# Tuning a minibinder against a ChsH2 OB-fold protein

The binder covers an exposed strand edge, the loop that follows it, and a neighbouring patch of aromatic and aliphatic side chains. That surface belongs to a ChsH2 C-terminal OB-fold domain-containing protein from Actinomycetota.

Target sequence: MPDPRPQVDTSEGPLVVGVKCRSCRHPMATPRPVCAACGGQVEEAGFGPTGTVYASTVVRIAVGDRTPPYALAYVDLDDGPRILAHVAGAEVSAPAVESRVRLLAPRDGDVVVEVVA

Starting minibinder, 67 residues: DIFINDPNGDYIEFIAKGEDGSIQKFRAKIPPSKVKESLEKLKAKFSNSPFAKAFREFADMLILYFQ

The binder's first strand pairs with the backbone of target Ser56, Val58 and Arg60. Its second helix lies across target Tyr54, Leu72, Tyr74 and Leu84, while several binder side chains gather around Ile61 and Val63 in the target loop.

All structures and binding effects here are computational predictions, not measurements. Each variant is compared with the reference, meaning the best design so far, and substitutions are always in the binder.

## 1. Lys17 to His, Tyr65 to Ser, Phe66 to Trp

For this variant, we'd expect weaker binding than the starting design's. Originally, Lys17 forms a salt bridge with target Glu98, Tyr65 nestles among target Arg66, Tyr70, Leu72, Leu84 and His86, and Phe66 covers target Val59 and Val63. The variant cannot be placed reliably, so its contacts are unknown. Losing the ring at 65 and the dependable charge at 17 could both hurt.

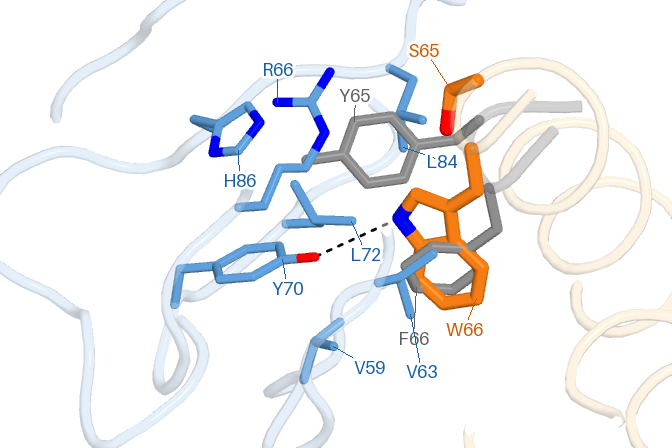
Tyr65 to Ser and Phe66 to Trp near target Val59, Val63, Arg66 and Leu84, with old side chains gray, new ones orange and target residues blue. The close-ups each come from a single predicted structure, whose polar contacts are dashed; the discussion ignores those that don't recur across predictions.

## 2. Ile15 to Asp, Pro32 to Phe, Tyr65 to Gln

Introduced together, these substitutions are predicted to impair binding. No dependable bound arrangement emerges. Asp15 puts a charge where isoleucine meets the nonpolar target residues Ala94 and Val97, and Gln65 can hydrogen-bond but lacks tyrosine's flat surface. Either is a plausible cost, as is extra bulk at 32, where proline only grazes the target loop.

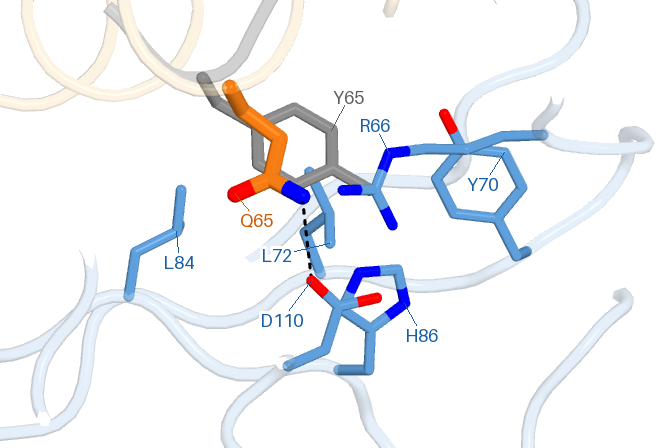
Tyr65 to Gln beside target Arg66, Tyr70, Leu72, Leu84 and His86.

## 3. Glu13 to Trp, Ile15 to Thr, Phe58 to Tyr

The model says this combination leaves binding about the same, so the reference stays. Trp13 and Thr15 keep their backbone hydrogen bonds to target Val58 and Ser56, which need no particular side chain. Tyr58 gains hydrogen bonds to target Thr57 and the Leu72 backbone but loses touch with Leu84. Binder Tyr11 also gives up contacts with target Arg60, so gains and losses may cancel.

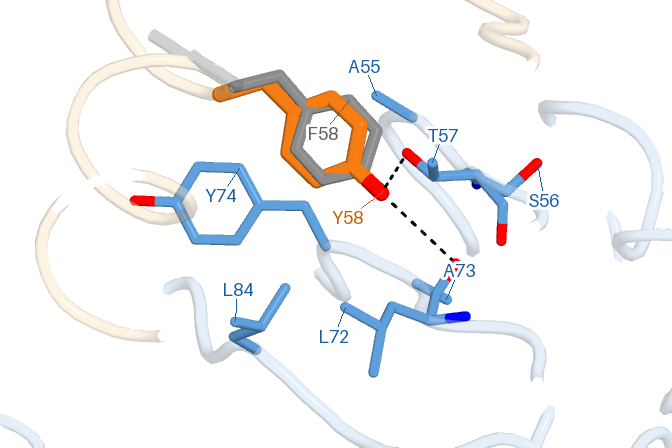
Phe58 to Tyr among target Ala55, Thr57, Leu72, Tyr74 and Leu84.

## 4. Glu13 to Tyr, Met61 to Gly, Phe66 to Leu

Here we'd expect weaker binding than the reference's. The modelled complex is too uncertain to read, but Gly61 is a reasonable suspect: it removes a side chain resting on target Tyr74 and Leu84, and glycine tends to destabilize helices. Leu66 also offers target Val59 and Val63 less surface. An aromatic at 13 seems less troubling, given variant 3.

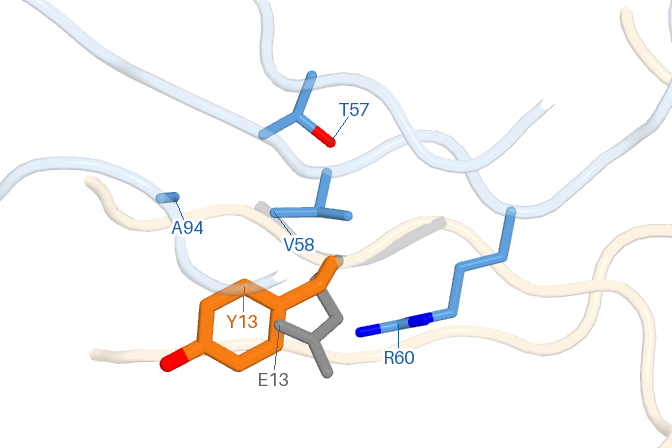
Glu13 to Tyr near target Thr57, Val58, Arg60 and Ala94.

## 5. Ile30 to Phe, Ala54 to Ile

In this binder, the pair has no clear effect on predicted binding and is not kept. Phe30 leans on target Ile61 just as isoleucine does. Ile54 turns a glancing contact with target Tyr54 into packing against that ring and target Ala55. Both sites appear to have room for larger side chains without rewarding them.

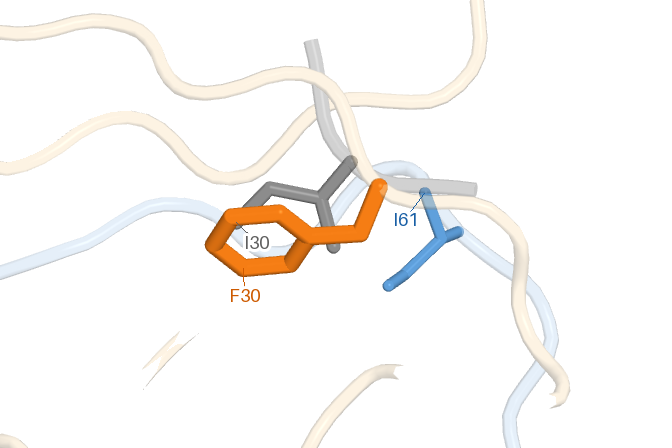
Ile30 to Phe beside target Ile61.

## 6. Met61 to Phe, Tyr65 to Trp

The model says these substitutions weaken the interface. The two positions sit a helical turn apart, and both original side chains touch target Leu84. Enlarging them together may crowd that patch, though there is no trustworthy bound structure to confirm it.

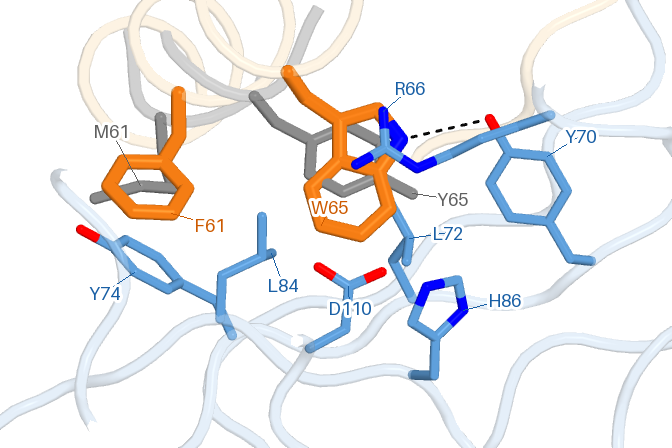
Met61 to Phe and Tyr65 to Trp near target Leu72, Tyr74, Leu84 and His86.

## 7. Lys53 to Arg, Phe58 to His, Tyr65 to Phe

For this variant, we'd expect stronger binding, and it becomes the reference. Phe65 loses tyrosine's contacts with target His86 but stays against target Arg66, Tyr70, Leu72 and Leu84, with a backbone hydrogen bond to Arg66. This suggests the ring matters more than the hydroxyl.

His58 trades contact with target Ser56 and Leu84 for a hydrogen bond to Thr57, while Arg53, like lysine, only skims target Tyr54. The gain cannot be assigned to any one substitution.

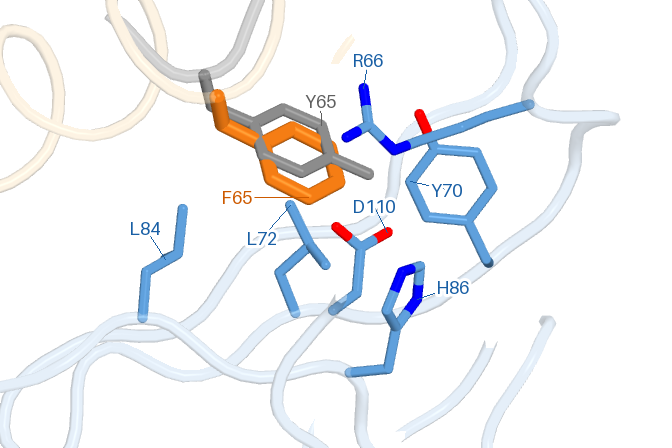
Tyr65 to Phe among target Arg66, Tyr70, Leu72, Leu84 and His86.

## 8. Lys17 to Arg, His58 to Leu

Added to the reference, these substitutions improve predicted binding, and both carry forward. Arg17 preserves the salt bridge with target Glu98. Leu58 sits against target Ser56 and Thr57, giving up histidine's hydrogen bond and its contacts with target Ala55 and Tyr74. Binder Glu13 regains a backbone hydrogen bond to target Thr57. The contacts alone hardly explain the gain, though leucine may be cheaper to bury than a polar histidine.

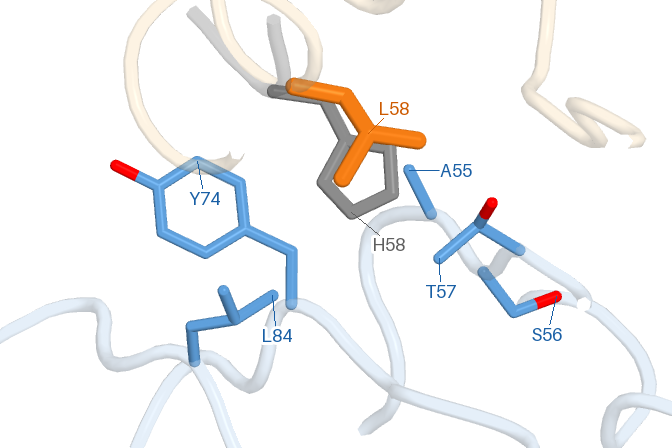
His58 to Leu near target Ala55, Ser56, Thr57 and Tyr74.

## 9. Glu13 to Asn, Val35 to Glu

The model says this pair greatly weakens the interface, and it finds no convincing way to seat the binder. In the reference, Val35 on the first helix touches target Ile61 and Val63, nonpolar company that would suit a carboxylate poorly. Asparagine is also a poor strand former, so Asn13 might loosen the pairing with target Val58.

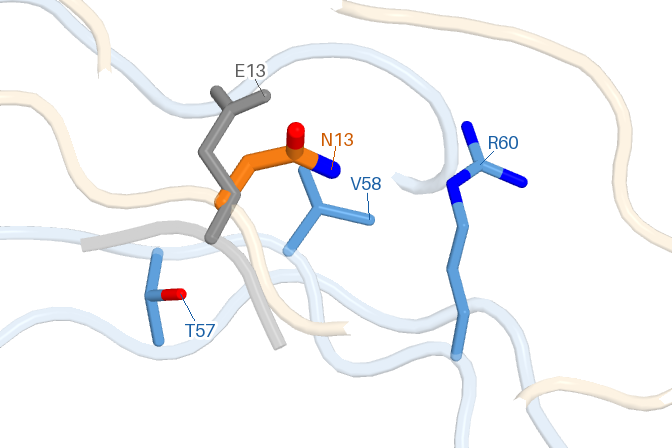
Glu13 to Asn beside target Thr57, Val58 and Arg60.

## 10. Ile15 to Val, Met61 to Gln

We'd expect this variant to bind more strongly than the reference, which it replaces. Val15, still a branched residue suited to a strand, keeps the backbone bond to target Ser56. Gln61 retains methionine's contacts with target Tyr74 and Leu84 and adds a hydrogen bond to Tyr74. A polar tip on a similarly long side chain may suit this spot, and binder Phe65 now also reaches target His86.

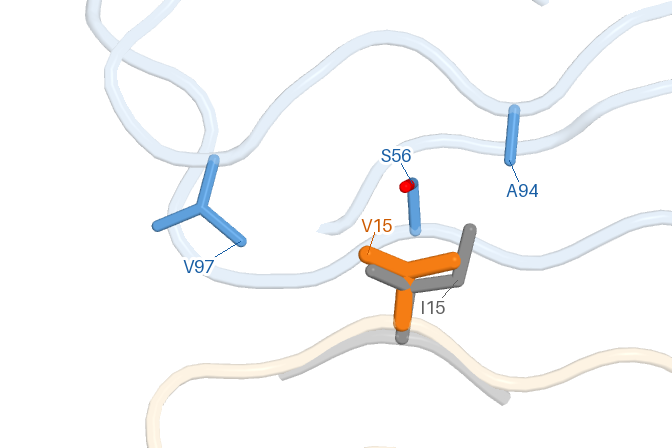
Ile15 to Val near target Ser56, Ala94 and Val97.

## 11. Phe26 to Leu, Lys45 to Arg

These substitutions make no appreciable difference to predicted binding and are dropped. Position 26 is on the binder's second strand and 45 on its first helix. Neither touches the target consistently before or after, which fits the outcome.

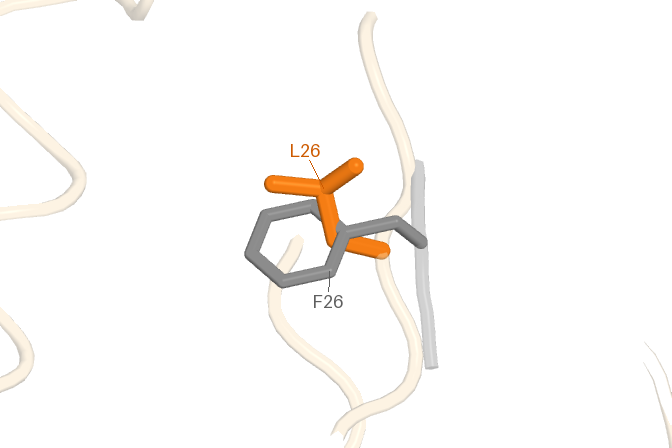
Phe26 to Leu, with no target residue close enough to draw.

## 12. Ile12 to Met, Ala16 to Val

The model says this pair strengthens the interface, making it the new reference. Where Ile12 touches only target Ile61, the longer, flexible Met12 also reaches target Thr57 and Val59. Val16 stays at the margin, like alanine, but may stabilize the strand.

Along that strand, binder Glu13 gains a salt bridge with target Arg60, Phe14 meets target Thr57, and Arg17 meets target Val97. Some helix contacts are lost, so a better-seated strand is a plausible explanation.

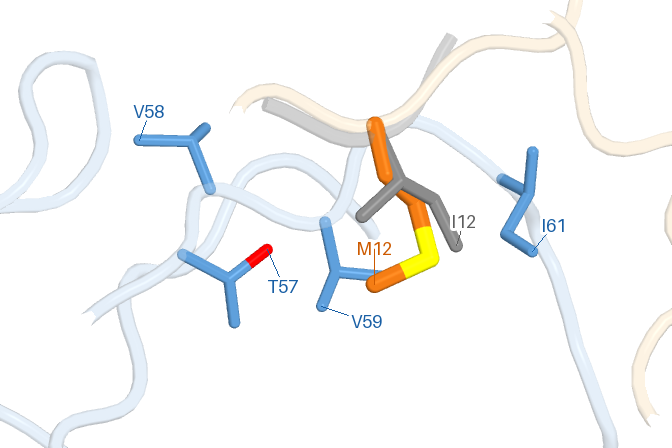
Ile12 to Met beside target Thr57, Val58, Val59 and Ile61.

## 13. Lys34 to Asp, Val35 to Pro

For this variant, we'd expect binding on par with the reference, which stays. Loop position 34 has no lasting target contact with either charge. Val35 now only brushes target Ile61, whereas Pro35 rests on target Val63, although binder Tyr11 loses its backbone pairing with target Arg60. Proline may be tolerated because it is nonpolar and sits at the start of a helix.

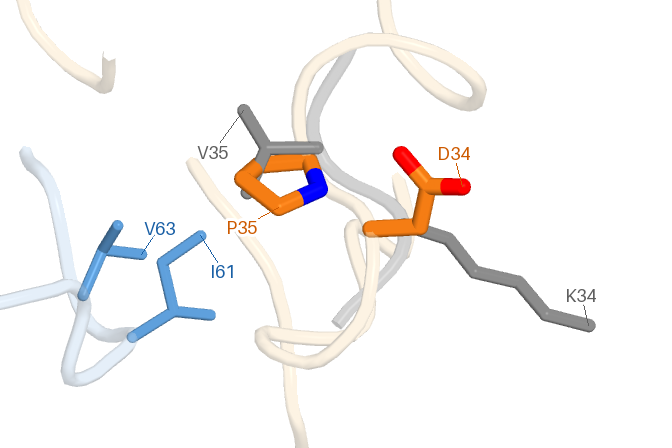
Val35 to Pro and Lys34 to Asp, with target Ile61 and Val63.

## 14. Val16 to Trp, Pro32 to Ala, Leu58 to Tyr

Introduced together, these substitutions impair predicted binding. Tyr58 touches more of the target than leucine does, including Tyr74 and Leu84, and hydrogen-bonds to target Thr57 and the Leu72 backbone. However, Ala32 loses proline's packing against target Ile61, Trp16 remains peripheral, and binder Glu13 loses its bonds to target Thr57 and Arg60.

Since variant 3 tolerates Tyr58, tyrosine need not be the culprit. Losses along the strand and loop may simply outweigh its added contacts.

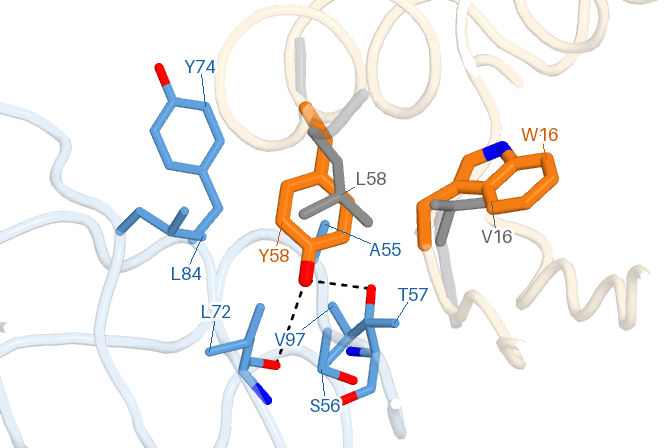
Leu58 to Tyr and Val16 to Trp near target Ala55, Thr57, Leu72, Tyr74 and Val97.

## 15. Val15 to Ile, Gln61 to Glu

The model says the interface is about as strong with this pair, so neither is adopted. Ile15 matches valine's contacts with target Ser56 and Ala94. Glu61 stays on target Tyr74 and Leu84 and makes a hydrogen bond to Tyr74 that Gln61 no longer shows in the current reference. That bond therefore does not look decisive.

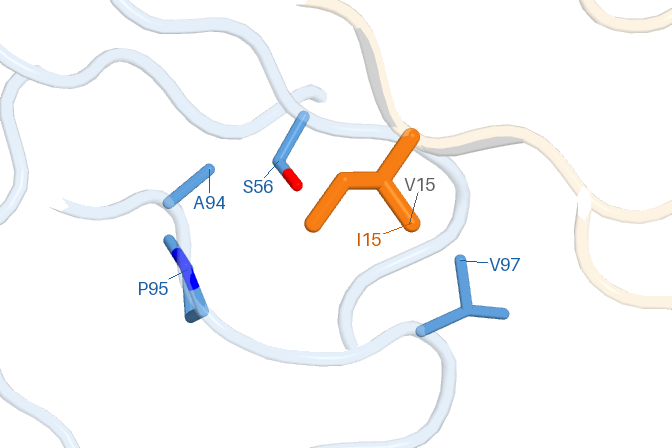
Val15 to Ile near target Ser56, Ala94, Pro95 and Val97.

## 16. Asn8 to Glu, Tyr11 to Gly, Pro31 to Asp

We'd expect this variant to bind about as well as the reference, which is retained. Loop positions 8 and 31 form no persistent target contacts either way. Gly11 loses tyrosine's side-chain hydrogen bond and packing with target Arg60 but keeps the backbone pairing, suggesting that the ring is dispensable.

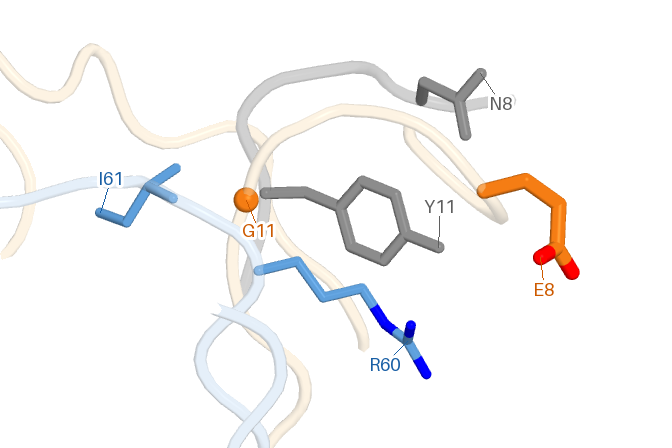
Tyr11 to Gly and Asn8 to Glu, with target Arg60 and Ile61.

## 17. Tyr11 to Gly, Ala54 to Ser

In this binder, the pair leaves predicted binding essentially unchanged and is not carried forward. Gly11 again holds target Arg60 through the backbone alone, and Ser54 lies against target Tyr54 as alanine does. This supports the idea that the Tyr11 side chain contributes little despite its contacts.

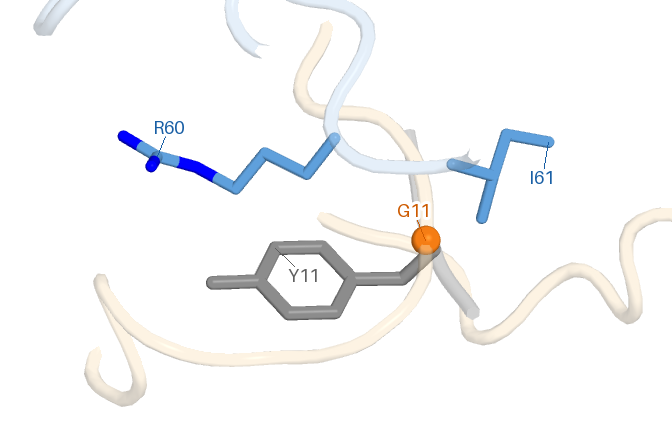
Tyr11 to Gly beside target Arg60 and Ile61.

## The resulting design

The best design overall is variant 12, predicted to bind far better than the start. It carries Ile12 to Met, Ile15 to Val, Ala16 to Val, Lys17 to Arg, Lys53 to Arg, Phe58 to Leu, Met61 to Gln and Tyr65 to Phe.

Final sequence: DIFINDPNGDYMEFVVRGEDGSIQKFRAKIPPSKVKESLEKLKAKFSNSPFARAFRELADQLILFFQ

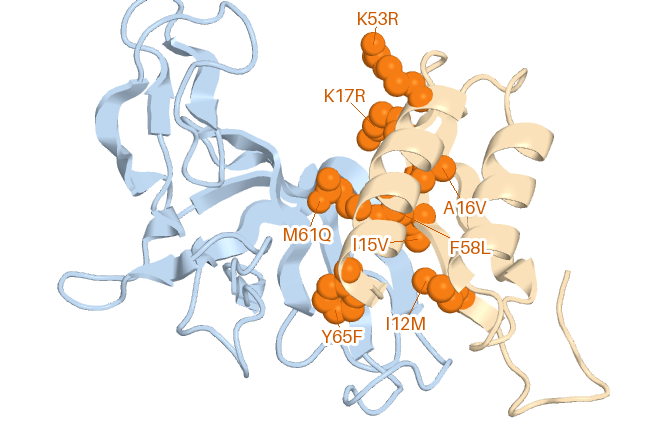
The final complex, with the target pale blue, the binder pale orange and side chains that differ from the start as orange spheres.

## What this target wants from a binder

Every variant changes several residues, so preferences at single positions are inferences. The predictions favor a strand whose backbone at binder positions 11, 13 and 15 pairs with target Arg60, Val58 and Ser56. Along it, they favor Met12 reaching toward target Val59 and Ile61, Glu13 opposite target Arg60, valine or isoleucine at 15, valine at 16, and a positive charge at 17 for target Glu98.

On the binder's second helix, they favor leucine at 58, glutamine or glutamate at 61 over target Tyr74 and Leu84, and phenylalanine at 65 against target Tyr70, Leu72 and Leu84. Every improved design also keeps Phe66 for target Val59 and Val63. Binder Glu57, which pairs with target Arg82, is never varied.

The changes to be wary of are those found in variants predicted to bind more weakly: serine or glutamine at 65, glycine at 61, bulkier residues at 61 and 65 together, asparagine at 13, and acidic residues at 15 or 35, which face nonpolar target surface. Extra bulk and extra hydrogen bonds bring no dependable reward. The predictions favor a well-paired strand beside snug, largely nonpolar helix packing.